The target was the type-3 EIIB domain of the lactose-specific EIICB component of the Staphylococcus aureus phosphotransferase system. The site lay on two helices and the adjoining loops and strands, and the binder was a 124-residue nanobody.

Target sequence: QTNVLVLCAGGGTSGLLANALNKAAEEYHVPVKAAAGGYGAHMDIMKEYQLIILAPQVASNYEDIKQDTDRLGIKLAKTQGAEYIKLTRDGQAALDFVQQQFEN

Starting nanobody: EVQLLESGGGEVQPGGSLRLSCAASGFTVSTSIMSWYRQAPGKQREWVSIILINGVTNYAESVKGRFTISRDNAKNTLYLQMSSLRAEDTAVYYCARLATSSERPPGGDRKYYWGQGTLVTVKP

Modelled complex:
Amino acid sequence: QTNVLVLCAGGGTSGLLANALNKAAEEYHVPVKAAAGGYGAHMDIMKEYQLIILAPQVASNYEDIKQDTDRLGIKLAKTQGAEYIKLTRDGQAALDFVQQQFEN
Amino acid sequence: EVQLLESGGGEVQPGGSLRLSCAASGFTVSTSIMSWYRQAPGKQREWVSIILINGVTNYAESVKGRFTISRDNAKNTLYLQMSSLRAEDTAVYYCARLATSSERPPGGDRKYYWGQGTLVTVKP
Repeated sequence: QTNVLVLCAGGGTSGLLANALNKAAEEYHVPVKAAAGGYGAHMDIMKEYQLIILAPQVASNYEDIKQDTDRLGIKLAKTQGAEYIKLTRDGQAALDFVQQQFEN
Repeated sequence: EVQLLESGGGEVQPGGSLRLSCAASGFTVSTSIMSWYRQAPGKQREWVSIILINGVTNYAESVKGRFTISRDNAKNTLYLQMSSLRAEDTAVYYCARLATSSERPPGGDRKYYWGQGTLVTVKP
């Protein structure tokens, strides 16, 4: 199973993308499971995930968290506002986005 | 153009083994979500197995422990190794590639590109 963590600033918007991913994953039998969390709280649970997606509000923290994700072998992606909204509303696009992070 | 060509089907005794192959062209298997489906006579097409880009796999409960999905990136080919075959495994097996959000596969199912299928018959 591919575990994905979506991080936001704590307002709950990461739950929207996590829900979109989980719904699409069930529909297509894709072994992806997404969870939502706030930036900062992720330090305790990062090792459980293969991909971390930064919501736009915390995208500026990319370089800081990249040090940890590179060390742990965790994929890291950030999103822009319009892109994020599209992903929360289109589960197939959200799965595409996750899939792209594992392309060489 | 995306094309999928299954092979390796045939007749086999209960408990036997077969390996199905799916030769892909027009896309790269290792950068795609790939699945196997099957359809028994008079039944709806059902999901069998899936492999993600990062190599993570999953299986329908009915085949778990007996079937193995894999791929060979150098040959751009998807495989399904089937063992401990049973009469209920008799079906046409289809290779499938999950379309990206920007793609529009032909036919009514705009979610997948499909191969033509290969028949597996498990004799009594």

Every structure and every statement about binding here came from computation, not experiment. Numbering is sequential along each chain and follows no antibody scheme.

At the start, the nanobody's CDR2 lay across the target's H29–P31 loop, its N-terminus and helix residues Q99, F102 and E103. CDR1 met the same helix, while CDR3 reached target E27, Y28, Q92, A93 and D96. Each step made replacements in the nanobody, working from the best design so far.

Step 1 made I50L and S102E, and the model predicted impaired binding. In CDR2, L50 touched target H29, V30 and P31 just as isoleucine had. In CDR3, E102 only grazed target K86, and Y112 lost its contact with target Y28. These small shifts did not clearly explain the result. The starting design stayed.

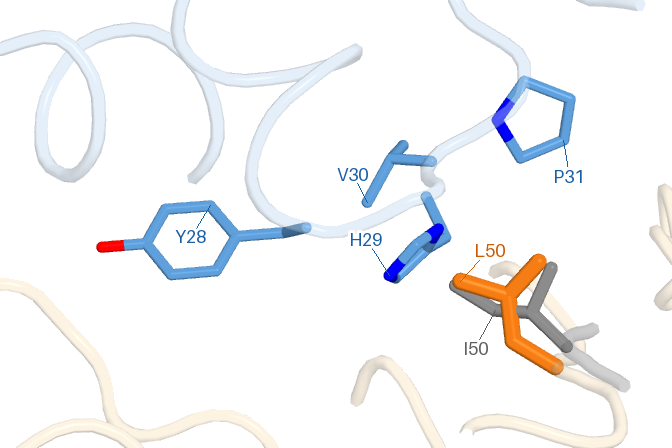
I50L beside target Y28, H29, V30 and P31, with the old side chain gray, the new one orange and target residues blue. In every panel, a dashed line is a polar contact in that particular model; the description keeps to bonds found in a majority of the models.

In step 2, the I53F and K111R variant was predicted to be a slightly stronger binder than the start. In CDR2, F53 kept target Q99 and F102 and exchanged E103 for V98, more hydrophobic surroundings that plausibly suited a ring. In CDR3, R111 kept the salt bridge to target E27 and added a hydrogen bond to Y28. Binder T31 gained a backbone hydrogen bond to target Q99, which binder I33 stopped touching. Both replacements were carried forward.

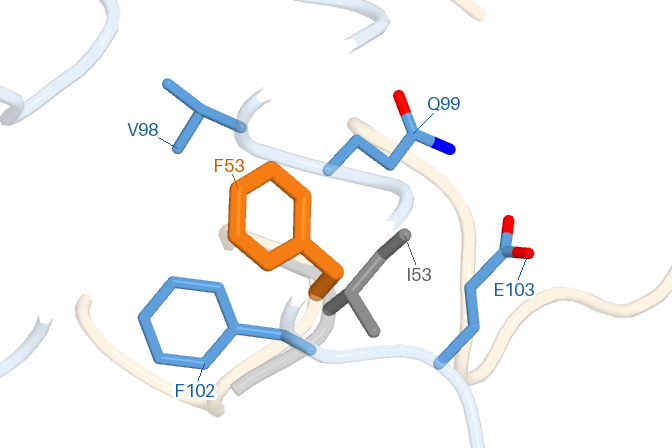
I53F with target V98, Q99, F102 and E103.

Under L52A, S102T and R111K in step 3, computed affinity went up slightly. The smaller A52 in CDR2 kept target P31 but released V30. T102 brushed target D96 as serine had, and K111 kept the salt bridge while giving up the hydrogen bond to target Y28. The contacts offered no reason for the gain, though they suggested arginine was dispensable. All three were kept.

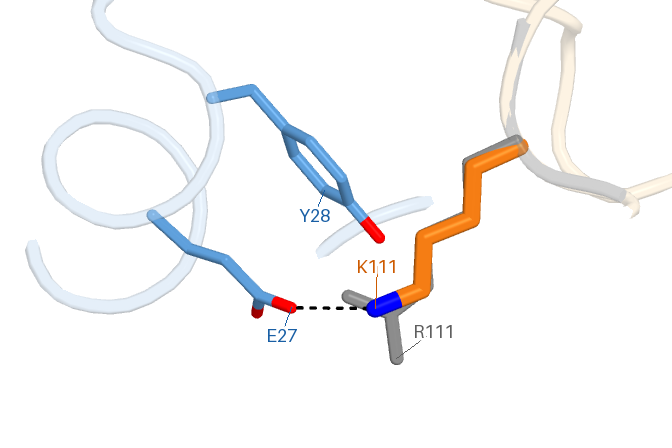
R111K next to target E27 and Y28.

For T31H, T57I and T102H in step 4, the prediction was poorer binding. In CDR1, H31 kept its backbone hydrogen bond to target Q99 but no longer rested against E103. Binder positions 57 and 102 remained marginal. Elsewhere, binder N54 left target F102, and binder S101 lost its packing with target Q92 and its backbone bond to D96, suggesting that neighbouring loops had been disturbed. None was kept.

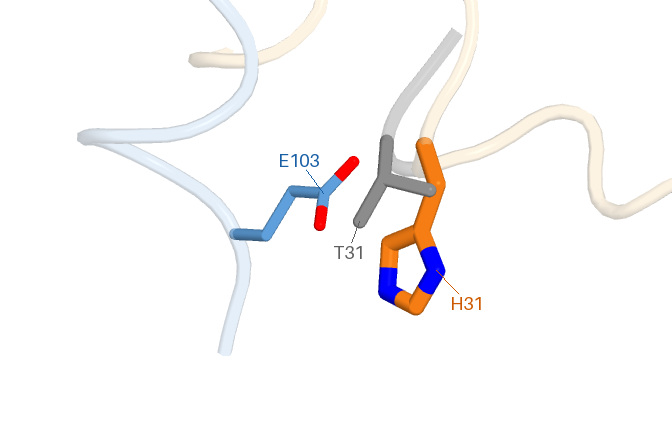
T31H and target E103.

Step 5's A52L, F53T and T102K variant was modelled as a far weaker binder than the best design so far. L52 regained target V30, but T53 reached only Q99, abandoning V98 and F102. K102 found no lasting partner, and binder K111 shifted its packing from target Y28 to Q92. Since leucine had been tolerated at 52 earlier, the missing ring was a likelier cause, though it was not tested alone. The variant was dropped.

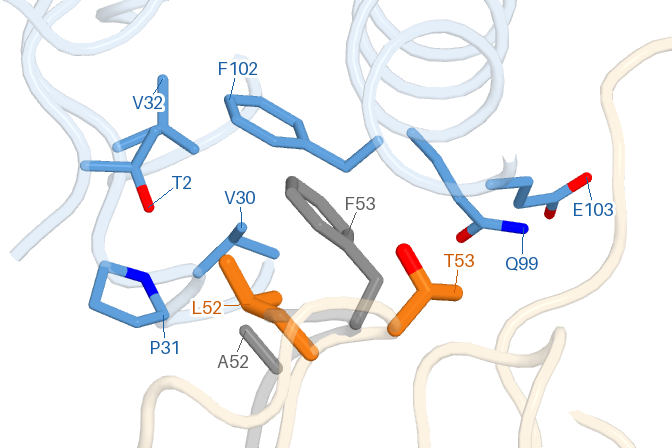
F53T and A52L among target residues including V30, P31, Q99 and F102.

With M34L, T57I and T100S in step 6, predicted affinity held about steady. Position 34 in CDR1 made no regular target contact with either side chain, and position 57 lost only a faint touch on target P31. In CDR3, S100 traded packing against target D96 for a backbone hydrogen bond to Q92, perhaps an even exchange. The step 3 design stayed.

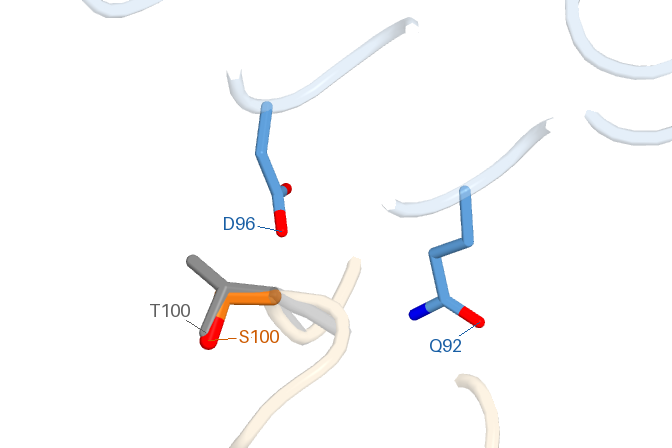
T100S with target Q92 and D96.

Step 7 introduced I50V, V56W and S101H, for which the model reported weaker binding. The shorter V50 hardly reached target H29 and V30. W56 in CDR2 spread over target Q1, T2 and Q50 but left P31, while H101 kept serine's contacts. Despite some new contacts nearby, binder A52 lost target P31 and binder F53 lost target F102, so the changes in size may have reseated CDR2 less favorably. All were discarded.

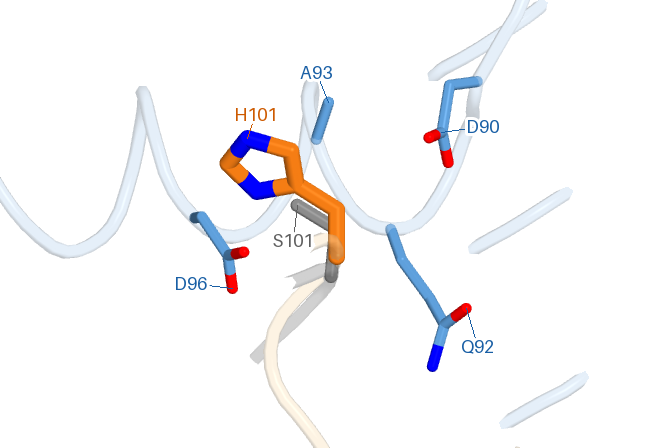
S101H near target D90, Q92, A93 and D96.

In step 8, the I50Y, A99T and S101L variant was predicted to bind far more weakly. It could not be placed reliably on the target, so its contacts were unknown. Previously, I50 had lain against target H29 and V30, while A99 and S101 had made backbone hydrogen bonds to target Q92 and D96. All three replacements added bulk, making crowding a reasonable guess. None was retained.

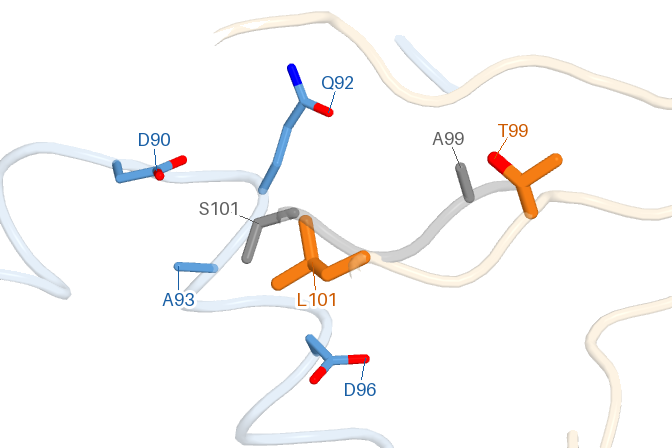
S101L and A99T with target D90, Q92, A93 and D96.

Under S32H and T102N in step 9, modelled affinity fell. H32 in CDR1 skimmed target Q99 as serine had, and position 102 moved its light touch from target D96 to K86. The clearer losses came in CDR2, where F53, N54 and V56 parted from target V98, F102 and Q1 respectively. The effect may therefore have been indirect. Both replacements were dropped.

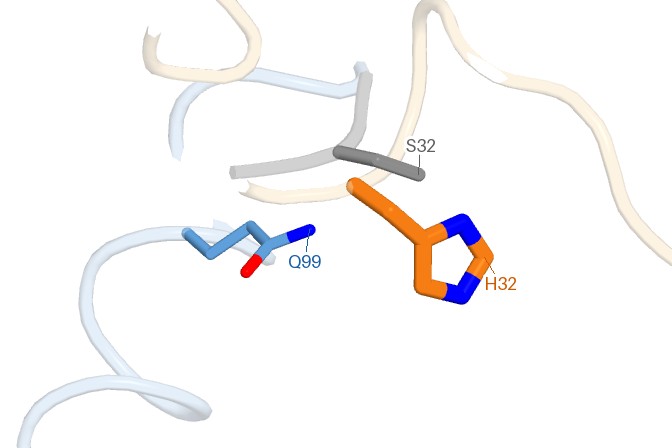
S32H beside target Q99.

For step 10's T31L, I50W and T100Y, the model indicated severely impaired binding. No dependable arrangement of the complex emerged. T31 had contacted target Q99 and E103, I50 target H29 and V30, and T100 target D96. Larger side chains may not have fitted these spots, although no single replacement could be blamed. The best design so far was unchanged.

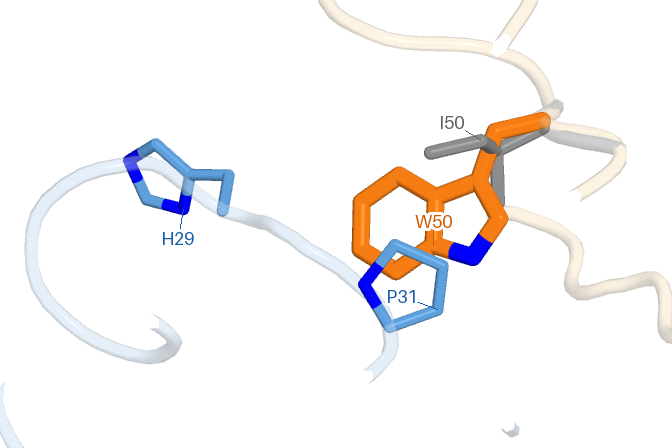
I50W with target H29 and P31, the earlier binder superimposed on the variant's pose.

The I33V and F53S variant of step 11 was a weaker binder by prediction. In CDR1, V33 touched target Q99 instead of V30. S53 formed hydrogen bonds with target Q99 but lacked the ring's packing against V98, Q99 and F102, and binder T31 lost its own bond to Q99. The new polar contacts apparently did not make up for the hydrophobic ones. Neither replacement was kept.

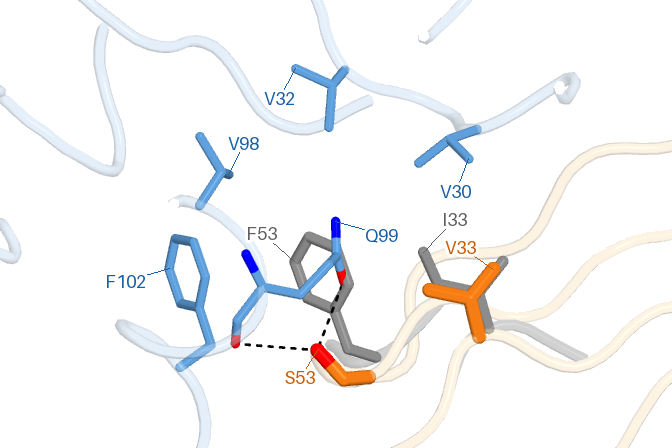
F53S and I33V with target V30, V32, V98, Q99 and F102.

With A52L, F53E and K111R in step 12, expected affinity dropped sharply. The modelled complex was too uncertain for contacts to be read. L52 and R111 had been tolerated together in step 2, which cast suspicion on E53: a carboxylate would be costly to bury against target V98 and F102, where the ring had sat. The variant was set aside.

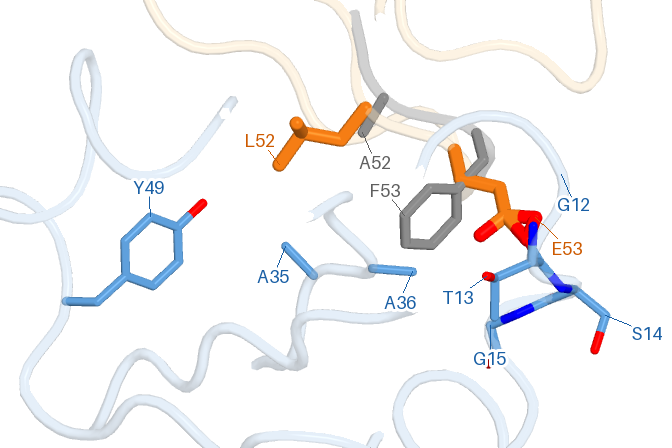
F53E and A52L with target residues including G12, T13, S14 and Y49, the earlier binder superimposed on the variant's pose.

Step 13 made F53A, V56I and D109P, and the computed result was reduced binding. A53 touched target Q99 and bonded to it through the backbone, but fell short of V98 and F102, while binder T31 lost its bond to Q99. I56 kept valine's contacts with target Q1 and P31, and position 109 in CDR3 stayed clear of the interface. Removing the ring again seemed the likeliest cause. Nothing was carried forward.

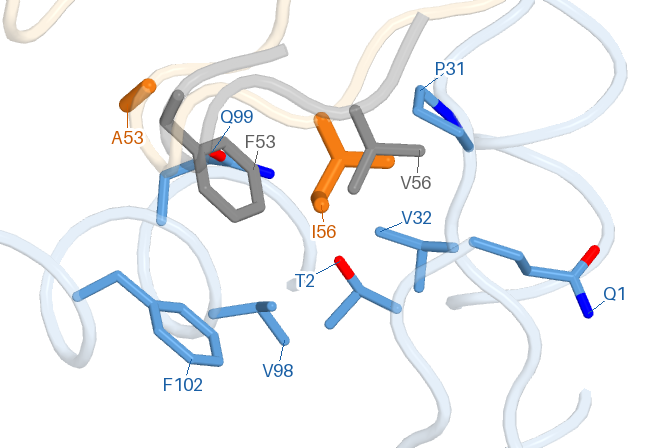
F53A and V56I with target residues including Q1, P31, V98, Q99 and F102.

In step 14, the N54T and L98V variant was predicted to be weaker than the best design so far. In CDR2, T54 preserved the hydrogen bond to target T2 and the contact with F102, and added packing against T2. In CDR3, binder V98 still met target Y28. The only loss was between binder V56 and target Q1, leaving the outcome largely unexplained. Both were discarded.

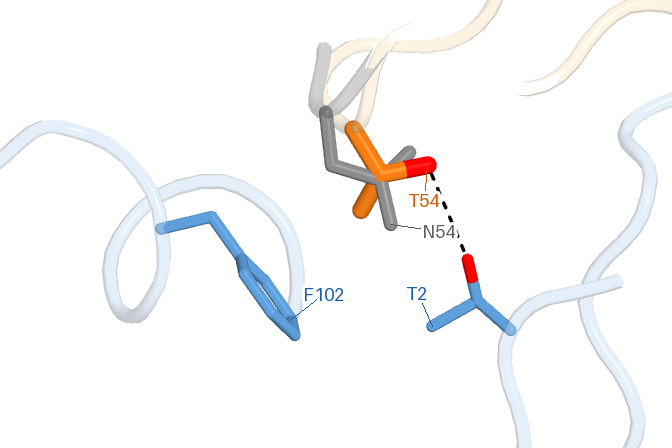
N54T next to target T2 and F102.

Under N54L, V56A and S101A in step 15, predicted affinity rose. L54 gave up the hydrogen bond to target T2 and lay against Q50 and F102, while A56 still reached target Q1 and P31. A101 lost the hydroxyl's bond to target D96 but kept the backbone bond and the packing with Q92 and A93. Binder F53 gained contacts with target T2 and V30, including a backbone hydrogen bond to T2, suggesting that CDR2 had settled more closely. All three were kept, with their separate contributions unresolved.

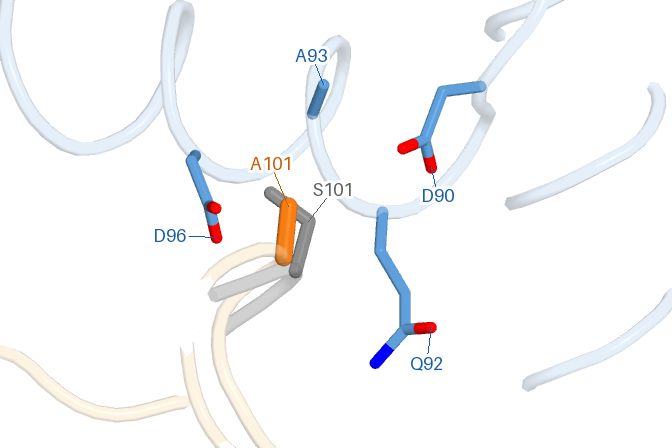
S101A near target D90, Q92, A93 and D96.

The step 15 design was the best overall and was predicted to bind far better than the start, in a confidently modelled complex. It carried L52A, I53F, N54L, V56A, S101A and S102T.

Final sequence: EVQLLESGGGEVQPGGSLRLSCAASGFTVSTSIMSWYRQAPGKQREWVSIIAFLGATNYAESVKGRFTISRDNAKNTLYLQMSSLRAEDTAVYYCARLATATERPPGGDRKYYWGQGTLVTVKP

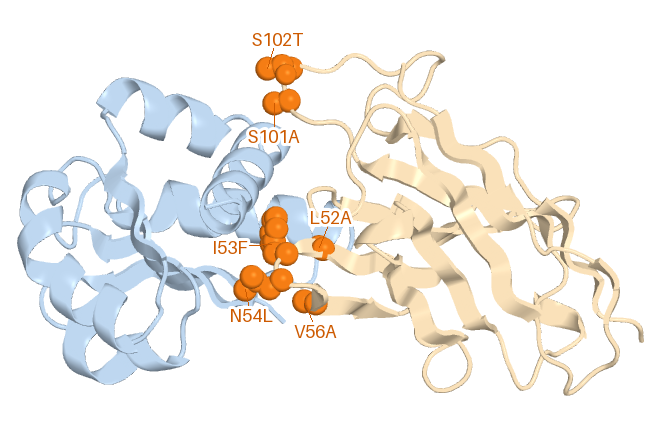
The whole final complex, with the target pale blue, the binder pale orange and side chains that differ from the start as orange spheres.

The predictions favored a hydrophobic CDR2 centred on F53, which ended up against target T2, V30, V32, L95, V98, Q99 and F102. Around it they favored leucine at 54 beside target F102, alanines at 52 and 56 over target P31, and isoleucine at 50, which joined framework W47 against target H29. In CDR3, small residues at 99 to 101 allowed backbone hydrogen bonds to target Q92 and D96, while L98 and K111 covered target Y28.

Because replacements always came in groups, these preferences remained inferences. The predictions argued most consistently against small, polar or charged residues at binder position 53 and against replacing I50, especially with an aromatic residue. They also disfavored variants with added bulk at binder positions 31 or 99 to 101, and extra hydrogen bonds gained at the expense of packing against target V98 and F102.